Student: The target is LptA, the lipopolysaccharide export protein, from Taylorella; the sequence may be one domain of it. LptA helps carry lipopolysaccharide across the periplasm to the outer membrane. The binder is a 64-residue minibinder.
Target sequence: MKLRFNKFVFATLLFAGIAKGQSLGDLMKSQQNKNEEEPKTTILSDSLQYNNNTKATVFSGNVILQRGSMKLLADELRVSEKPDGTQTGTAIVNGDRKVELYNERLDLYELLKGTSKTAIYDGKTERVFLRGDAVITRSICGTVVDSIRGEEIIFDNAKSTYRANRSKTDRVRSVLQPRSKEDKAVEECRKKYNSKPMPSTLNIKDDSN
Starting binder sequence: MAEEITVIFRFRSERELRALIRQARRFPSVPISPRPNRRVEITMTAKEFFELAKAYAKELEKES

Modelled complex:
Amino acid sequence: MKLRFNKFVFATLLFAGIAKGQSLGDLMKSQQNKNEEEPKTTILSDSLQYNNNTKATVFSGNVILQRGSMKLLADELRVSEKPDGTQTGTAIVNGDRKVELYNERLDLYELLKGTSKTAIYDGKTERVFLRGDAVITRSICGTVVDSIRGEEIIFDNAKSTYRANRSKTDRVRSVLQPRSKEDKAVEECRKKYNSKPMPSTLNIKDDSN
Amino acid sequence: MAEEITVIFRFRSERELRALIRQARRFPSVPISPRPNRRVEITMTAKEFFELAKAYAKELEKES
């Protein structure tokens, strides 16, 4: 059941029309499956424009896109609707700046940081395509434990996985630290947080209410 | 089922803020939460948001 079930789904029984052919098991799975709780997408920017030629909404200035544990920072984000009704977004930066991607797994004390020249978000697959000298670093308890570099890195937000593709002139480069370094970092945060998850460092809300 | 998005806008002017809020009020049952420093939080479906963005841009053209 989605988080808003008590207020929205119950009050609008008209949506029950989706129940054609559904079993009770499907409904119970939806009500109890945390994957049914779609994370909200939050976009912050300094200005908003709409381009009628491209049918795109343009967010400009200090752009932050957040969905679930993911945060994407850019100078501009162009969002449009594809013919299938899903959204696609293109994040770009000015000059020699970089698009930044962050993802946290708080119970693992893990922070992923990605940088690239541009990024493309595909709302249908929930994938982020970091393009142009793309780099992801993985940190445990503040300690960098590995990194990967390629022409394109694909982050799958639904699965919390990533992979890199090389350019024609450069190979994918990975730098891995010894496992003992990661183990020490995990133990450091286990002691610090009494084996509980660390607090989030993704803070989109200096306006959290 | 249409997925909702939450957008928080920070405007450089009160004119832009008022224009967005005026257009957003045309959407029934859409929560609009004012925030400090010329910001507003709006939660709506992506389709509604595209219509809001279009209407807002059109209003600013008339004012410029």
Where on the target does the binder sit, and how are its effects known?

Tutor: The site is mostly strands: T41 to N51, then K55 to T57, F59, R67 and Q87. Loop residues N52 and D206 to N209 complete it. It mixes greasy side chains (I43, L44, L48, F59) with polar and charged ones. Both the structures and the binding effects discussed here are computed predictions; nothing has been measured. Each candidate is compared with the working design, the best so far, which at first is the starting sequence.

Student: Does L20Q + Y56M, one substitution in each binder helix, make this a weaker binder of the target?

Tutor: Yes, weaker, by prediction, so the working design stays as it is. Leucine becomes polar glutamine, and tyrosine gives way to flexible methionine. Neither version has a pose reliable enough to read contacts from, so the contacts cannot explain the drop.

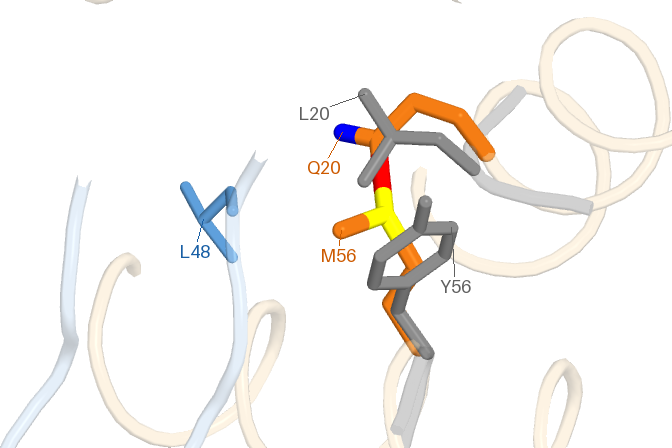
Close-up of Y56M and L20Q near target residue L48, with the old side chains in gray, the new ones in orange and the target in blue. These views use one predicted model apiece and draw its polar contacts as dashes; a bond that most other predictions lack is treated as absent in the text.

Student: What is the net effect on binding when the working design is altered to V30A + P34T, in a loop and the second strand?

Tutor: A net gain in predicted binding, and both substitutions are carried forward. The model now settles on a readable pose, yet neither A30 nor T34 holds a lasting contact with the target. The contacts therefore leave the gain unexplained.

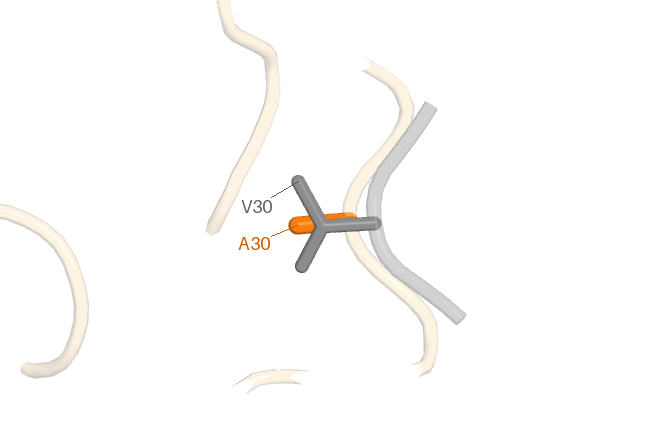
Close-up of V30A, with no target residue close enough to be drawn.

Student: After A46V + K47D + K54L, all in the second helix, does the binder bind more or less avidly?

Tutor: Far less avidly, the prediction says, and none of the three is kept. Before the change, A46 rests against the target's Q87, K47 grazes E81 and Q87, and K54 lies along Y50. Afterwards no trustworthy pose remains. One likely factor is charge: K47D puts a negative side chain near the target's negative E81. The three changes come together, so their shares can't be separated.

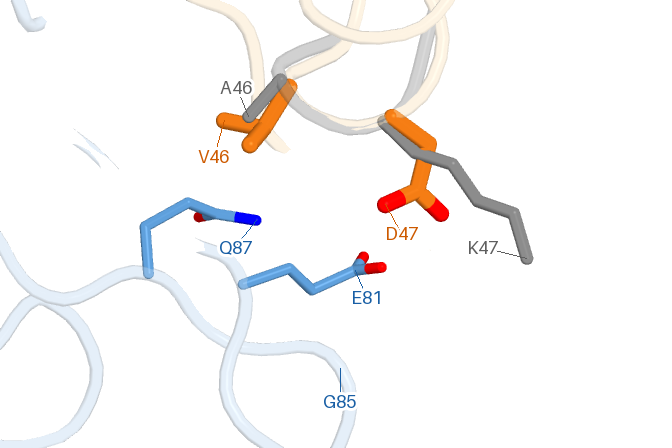
Close-up of K47D and A46V, laid onto the earlier design's pose, with target residues E81, G85 and Q87.

Student: Is F9A + R39G, in the first and third strands, predicted to be an improvement on the working design?

Tutor: No, a step backward, so F9 and R39 stay. F9 sits against the target's L48, while A9 only skims S45 and L48. R39 forms a salt bridge with D207 and its side chain hydrogen-bonds to that residue's backbone; G39 has no lasting contact. I5 also loses its contact with T41. The probable reason is lost aromatic bulk, lost positive charge, or both.

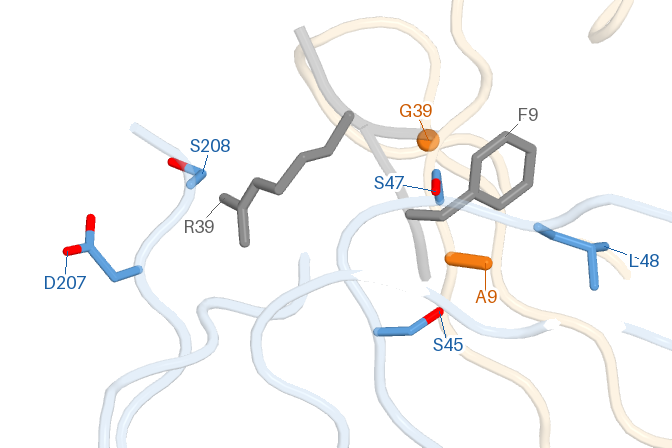
Close-up of F9A and R39G with target residues S45, S47, L48, D207 and S208.

Student: Describe the binding consequence of A57G, in the second helix.

Tutor: Improvement, as predicted, and G57 joins the working design. The contacts don't show why. Residue 57 makes only a light touch on the target's Y50 before and after, and some contacts elsewhere disappear: R39 against D207, A46 against Q87 and F50 against S80. Still, this is a single substitution, so the predicted gain belongs to it alone.

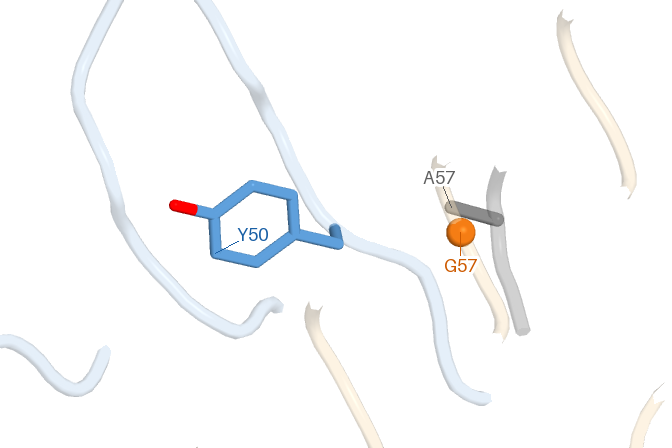
Close-up of A57G with target residue Y50.

Student: Should F27M + P31K + I32V + R35F, spanning a loop and the second strand, be avoided?

Tutor: No, the set is predicted to boost binding, and all four are carried forward. Only R35 has a clear role beforehand, a salt bridge with the target's D206, and F35 does not replace it. The binder resettles, however: F9 gains F59, F11 gains S47, and R10's backbone pairing moves from D46 to S45. The better fit of the first strand may outweigh the lost salt bridge, though which substitution prompts it is unclear.

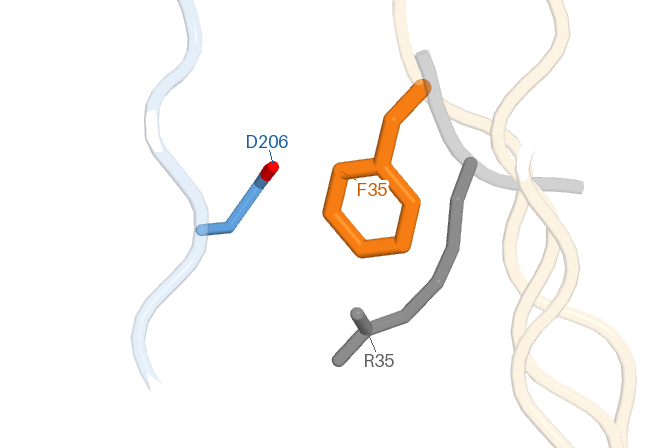
Close-up of R35F with target residue D206.

Student: Does E4Q + R10Y, at the start of the binder and in its first strand, make it a weaker binder?

Tutor: Yes, much weaker in the prediction, and neither is kept. E4 forms a salt bridge with the target's K40, and R10 pairs backbone to backbone with S45. With both changed, the pose can no longer be trusted. Uncharged glutamine cannot keep that salt bridge, but whether this or R10Y does the damage is not resolved.

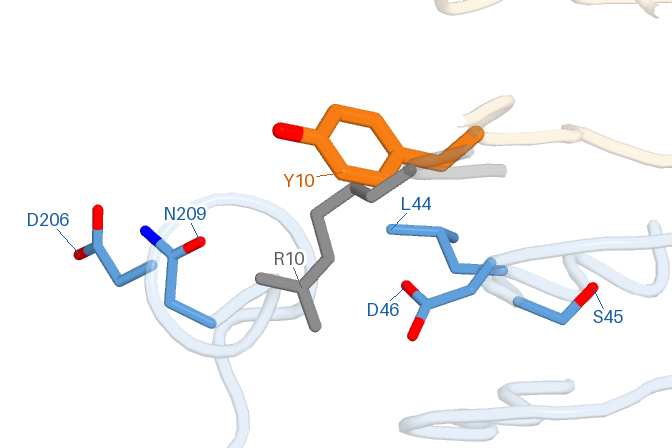
Close-up of R10Y with target residues L44, S45, D46, D206 and N209.

Student: What is the net effect of Y56E + E61F, both in the second helix?

Tutor: A large net loss in predicted binding, so both original residues stay. Y56 lies against the target's L48, and E61 merely brushes N52. The variant gives no dependable pose. A charged glutamate is probably a poor partner for greasy L48, though E61F could contribute too.

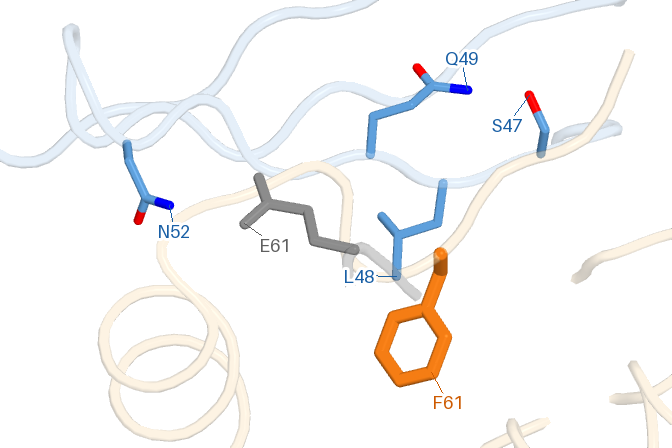
Close-up of E61F, laid onto the earlier design's pose, with target residues S47, L48, Q49 and N52.

Student: After I8L + F9E + R10Y + E16Q, three in the first strand and one in the first helix, is binding more or less avid?

Tutor: Far less avid, it is predicted, and the working design is unchanged. L8 keeps the backbone pairing with I43 and S45 and the contact with L44, but loses T42. E9 hydrogen-bonds to S45 and still meets L48, yet gives up S47 and F59. Y10 loses the backbone pairing with S45, and Q16 loses a faint touch on S47. The binder also moves, costing F11, F49 and F50 contacts, while A53 gains Y50. A charged side chain in place of F9 likely suits this greasy patch badly, but four changes share the result.

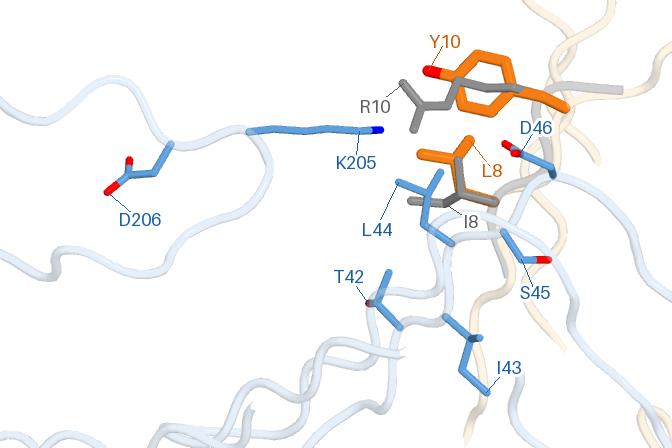
Close-up of R10Y and I8L with target residues T42, I43, L44, S45, D46, K205 and D206.

Student: Is E4M + I8L + F49Q, in the leading loop, first strand and second helix, predicted to be an improvement?

Tutor: No, a large step backward, and nothing is carried forward. M4 swaps the salt bridge with K40 for a glancing contact with T41. L8 again loses T42 but keeps its backbone pairing. Q49 gains a hydrogen bond to T57 and stays against T57 and F59, but leaves L48. F50 and A53 pick up new contacts, while I5 loses I43, T6 loses T42 and R10 loses its pairing with S45. Polar glutamine is perhaps less at home beside L48, though the blame can't be assigned to one change.

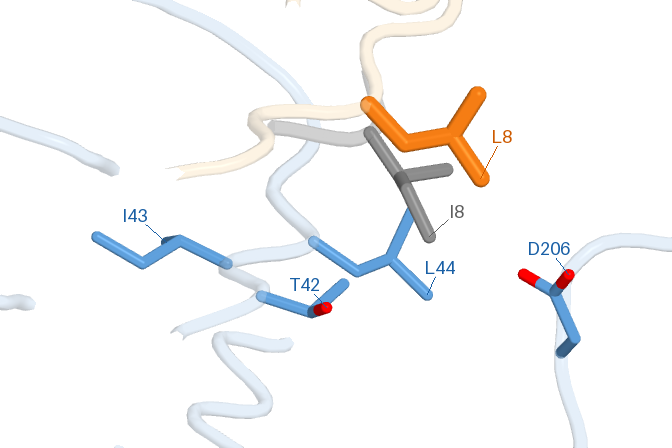
Close-up of I8L with target residues T42, I43, L44 and D206.

Student: And V7A + F9Y + E16F, two in the first strand and one in the first helix: the consequence?

Tutor: Decline, and a large one by prediction; all three are dropped. V7 lies against the target's F59, F9 covers S47, L48 and F59, and E16 just reaches S47. The variant has no reliable pose. A7 offers less greasy surface and Y9 adds a polar hydroxyl, either of which may hurt here, but the trial does not separate them from E16F.

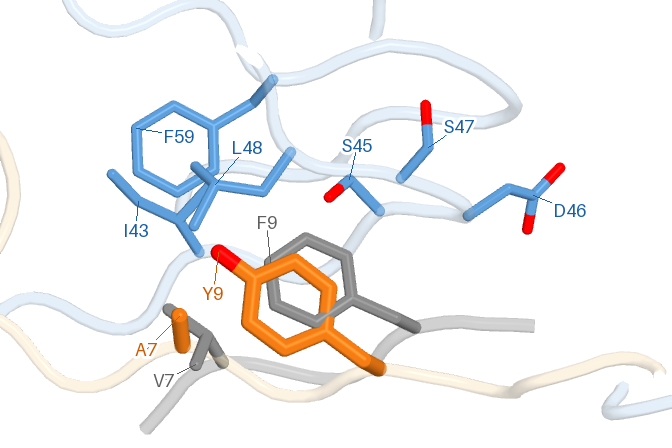
Close-up of F9Y and V7A with target residues I43, S45, D46, S47, L48 and F59.

Student: Should E3M + F9L, in the leading loop and first strand, be avoided?

Tutor: Yes, predicted binding drops sharply, so E3 and F9 remain. E3 forms a salt bridge with the target's R67, which uncharged M3 cannot make. L9 meets S45 and L48 but loses S47 and F59. The binder shifts as well, and R10's pairing with S45, F11's contact with S47 and R39's salt bridge with D206 all go. Lost charge and a lost aromatic ring are both plausible causes.

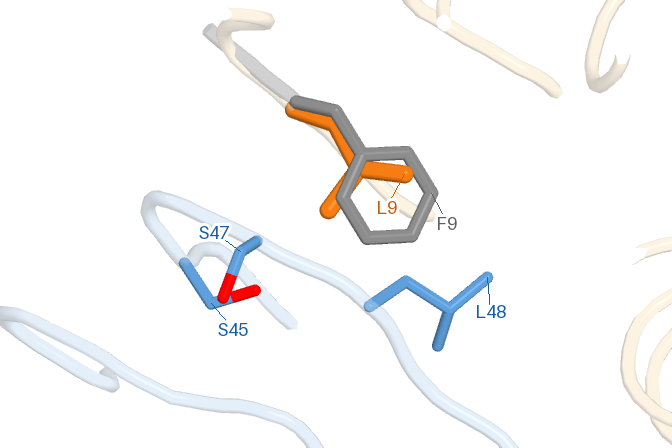
Close-up of F9L, with the old binder laid onto the new pose, and target residues S45, S47 and L48.

Student: Does E4M + F11L + S33A, in two loops and the second strand, make a weaker binder?

Tutor: No, a stronger one, according to the prediction, and all three are carried forward. M4 gives up the salt bridge with K40, L11 trades S47 for a light touch on D46, and residue 33 has no lasting contact either way. The binder moves: V7 gains I43, F9 gains S45 and A46 regains Q87, while I5 loses T41, T6 loses T42 and F49 loses L48. These mixed changes don't clearly explain the gain, but the K40 salt bridge seems dispensable in this combination.

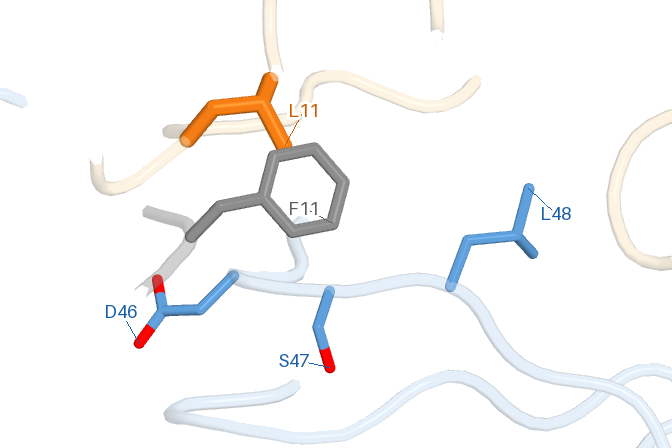
Close-up of F11L with target residues D46, S47 and L48.

Student: What is the net effect of A53M, in the second helix?

Tutor: A net loss in predicted binding, so A53 stays. A53 nestles against the target's L48, Q49 and Y50; M53 keeps L48 and Y50 but exchanges Q49 for T57. The binder shifts, and F9 loses S45 and S47. I5 trades I43 for T41, T6 gains T42, and R10 gains a backbone pairing with D46. The longer side chain probably needs more room than alanine, disturbing a good fit. As the only change, it carries the loss by itself.

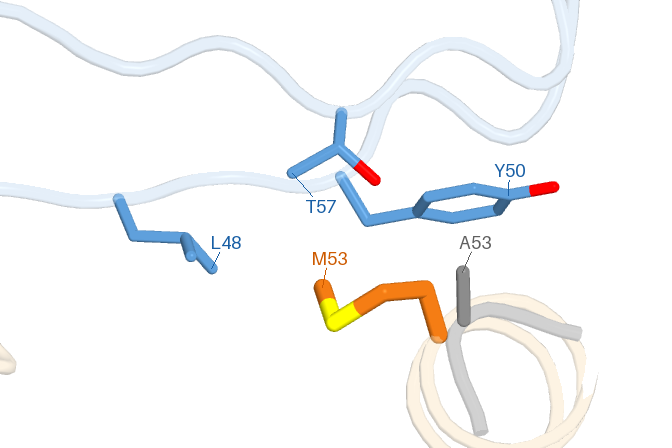
Close-up of A53M, with the old binder laid onto the new pose, and target residues L48, Y50 and T57.

Student: After E51A + A53M, both in that helix, does the binder bind more or less avidly?

Tutor: Far less avidly, it seems from the prediction, and neither is kept. Residue 51 has no lasting target contact before or after, and M53 makes the same exchange of Q49 for T57. Here I5 loses I43, and backbone pairings are lost between T6 and I43 and between I8 and S45, despite new contacts for T6 and F50. Methionine's size may again be the problem; what E51A adds is not explained by its own contacts.

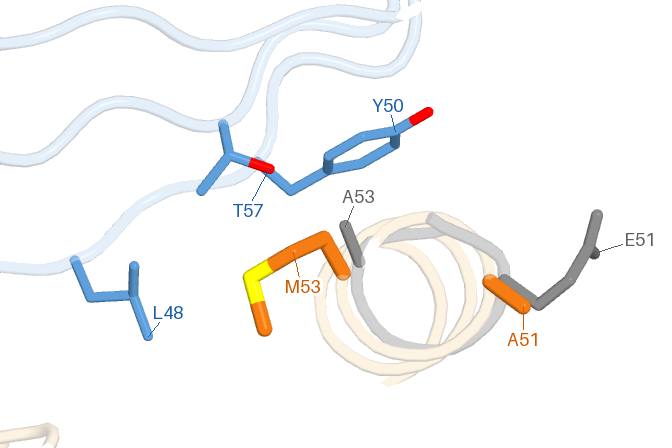
Close-up of A53M and E51A, with the old binder laid onto the new pose, and target residues L48, Y50 and T57.

Student: Which candidate is the overall best, then?

Tutor: The one that brought in E4M + F11L + S33A, on top of the earlier gains. It is predicted to bind far better than the starting design, with a confident modelled interface.
Final binder sequence: MAEMITVIFRLRSERELRALIRQARRMPSAKVATFPNRRVEITMTAKEFFELAKAYGKELEKES

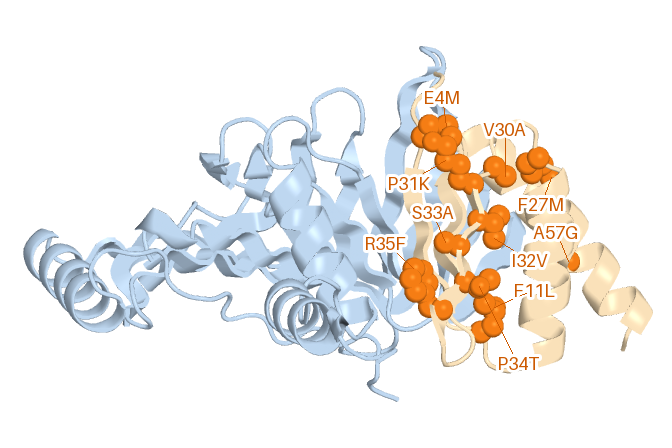
The whole final complex, with the target in pale blue, the binder in pale orange and the side chains that differ from the start as orange spheres.

Student: What does this target want from a binder?

Tutor: The predictions favor a first strand that pairs through its backbone with the target's T41, I43 and S45, using T6, I8 and R10. Along it, position 9 wants phenylalanine, set against S45, S47, L48 and F59. Alanine, glutamate, tyrosine and leucine all appear there in losing candidates, though always with other changes. V7 adds greasy contact with I43 and F59, and I5 with I43. I8 also meets T42; I8L occurs only in losing combinations. R10 reaches N209 too, and R10Y is best avoided, with the same caution.

The second helix should bring small A53 against L48, Q49 and Y50. Methionine there is the clearest thing to avoid, since it loses on its own. L52 and Y56 cover L48, and Y56 fares badly as methionine or glutamate, again in company. F50 lies against Y50, K55 and A56, its backbone hydrogen-bonding to T57; K54 lies along Y50, and A46 meets Q87. G57 is favored on its own evidence, though its contacts don't say why.

For charge, a negative E3 suits the target's R67. Not every salt bridge must be kept: those from E4 to K40 and R35 to D206 disappear in combinations predicted to improve binding. The predictions favor protecting the strand pairing and the close fit around L48 before adding contacts elsewhere.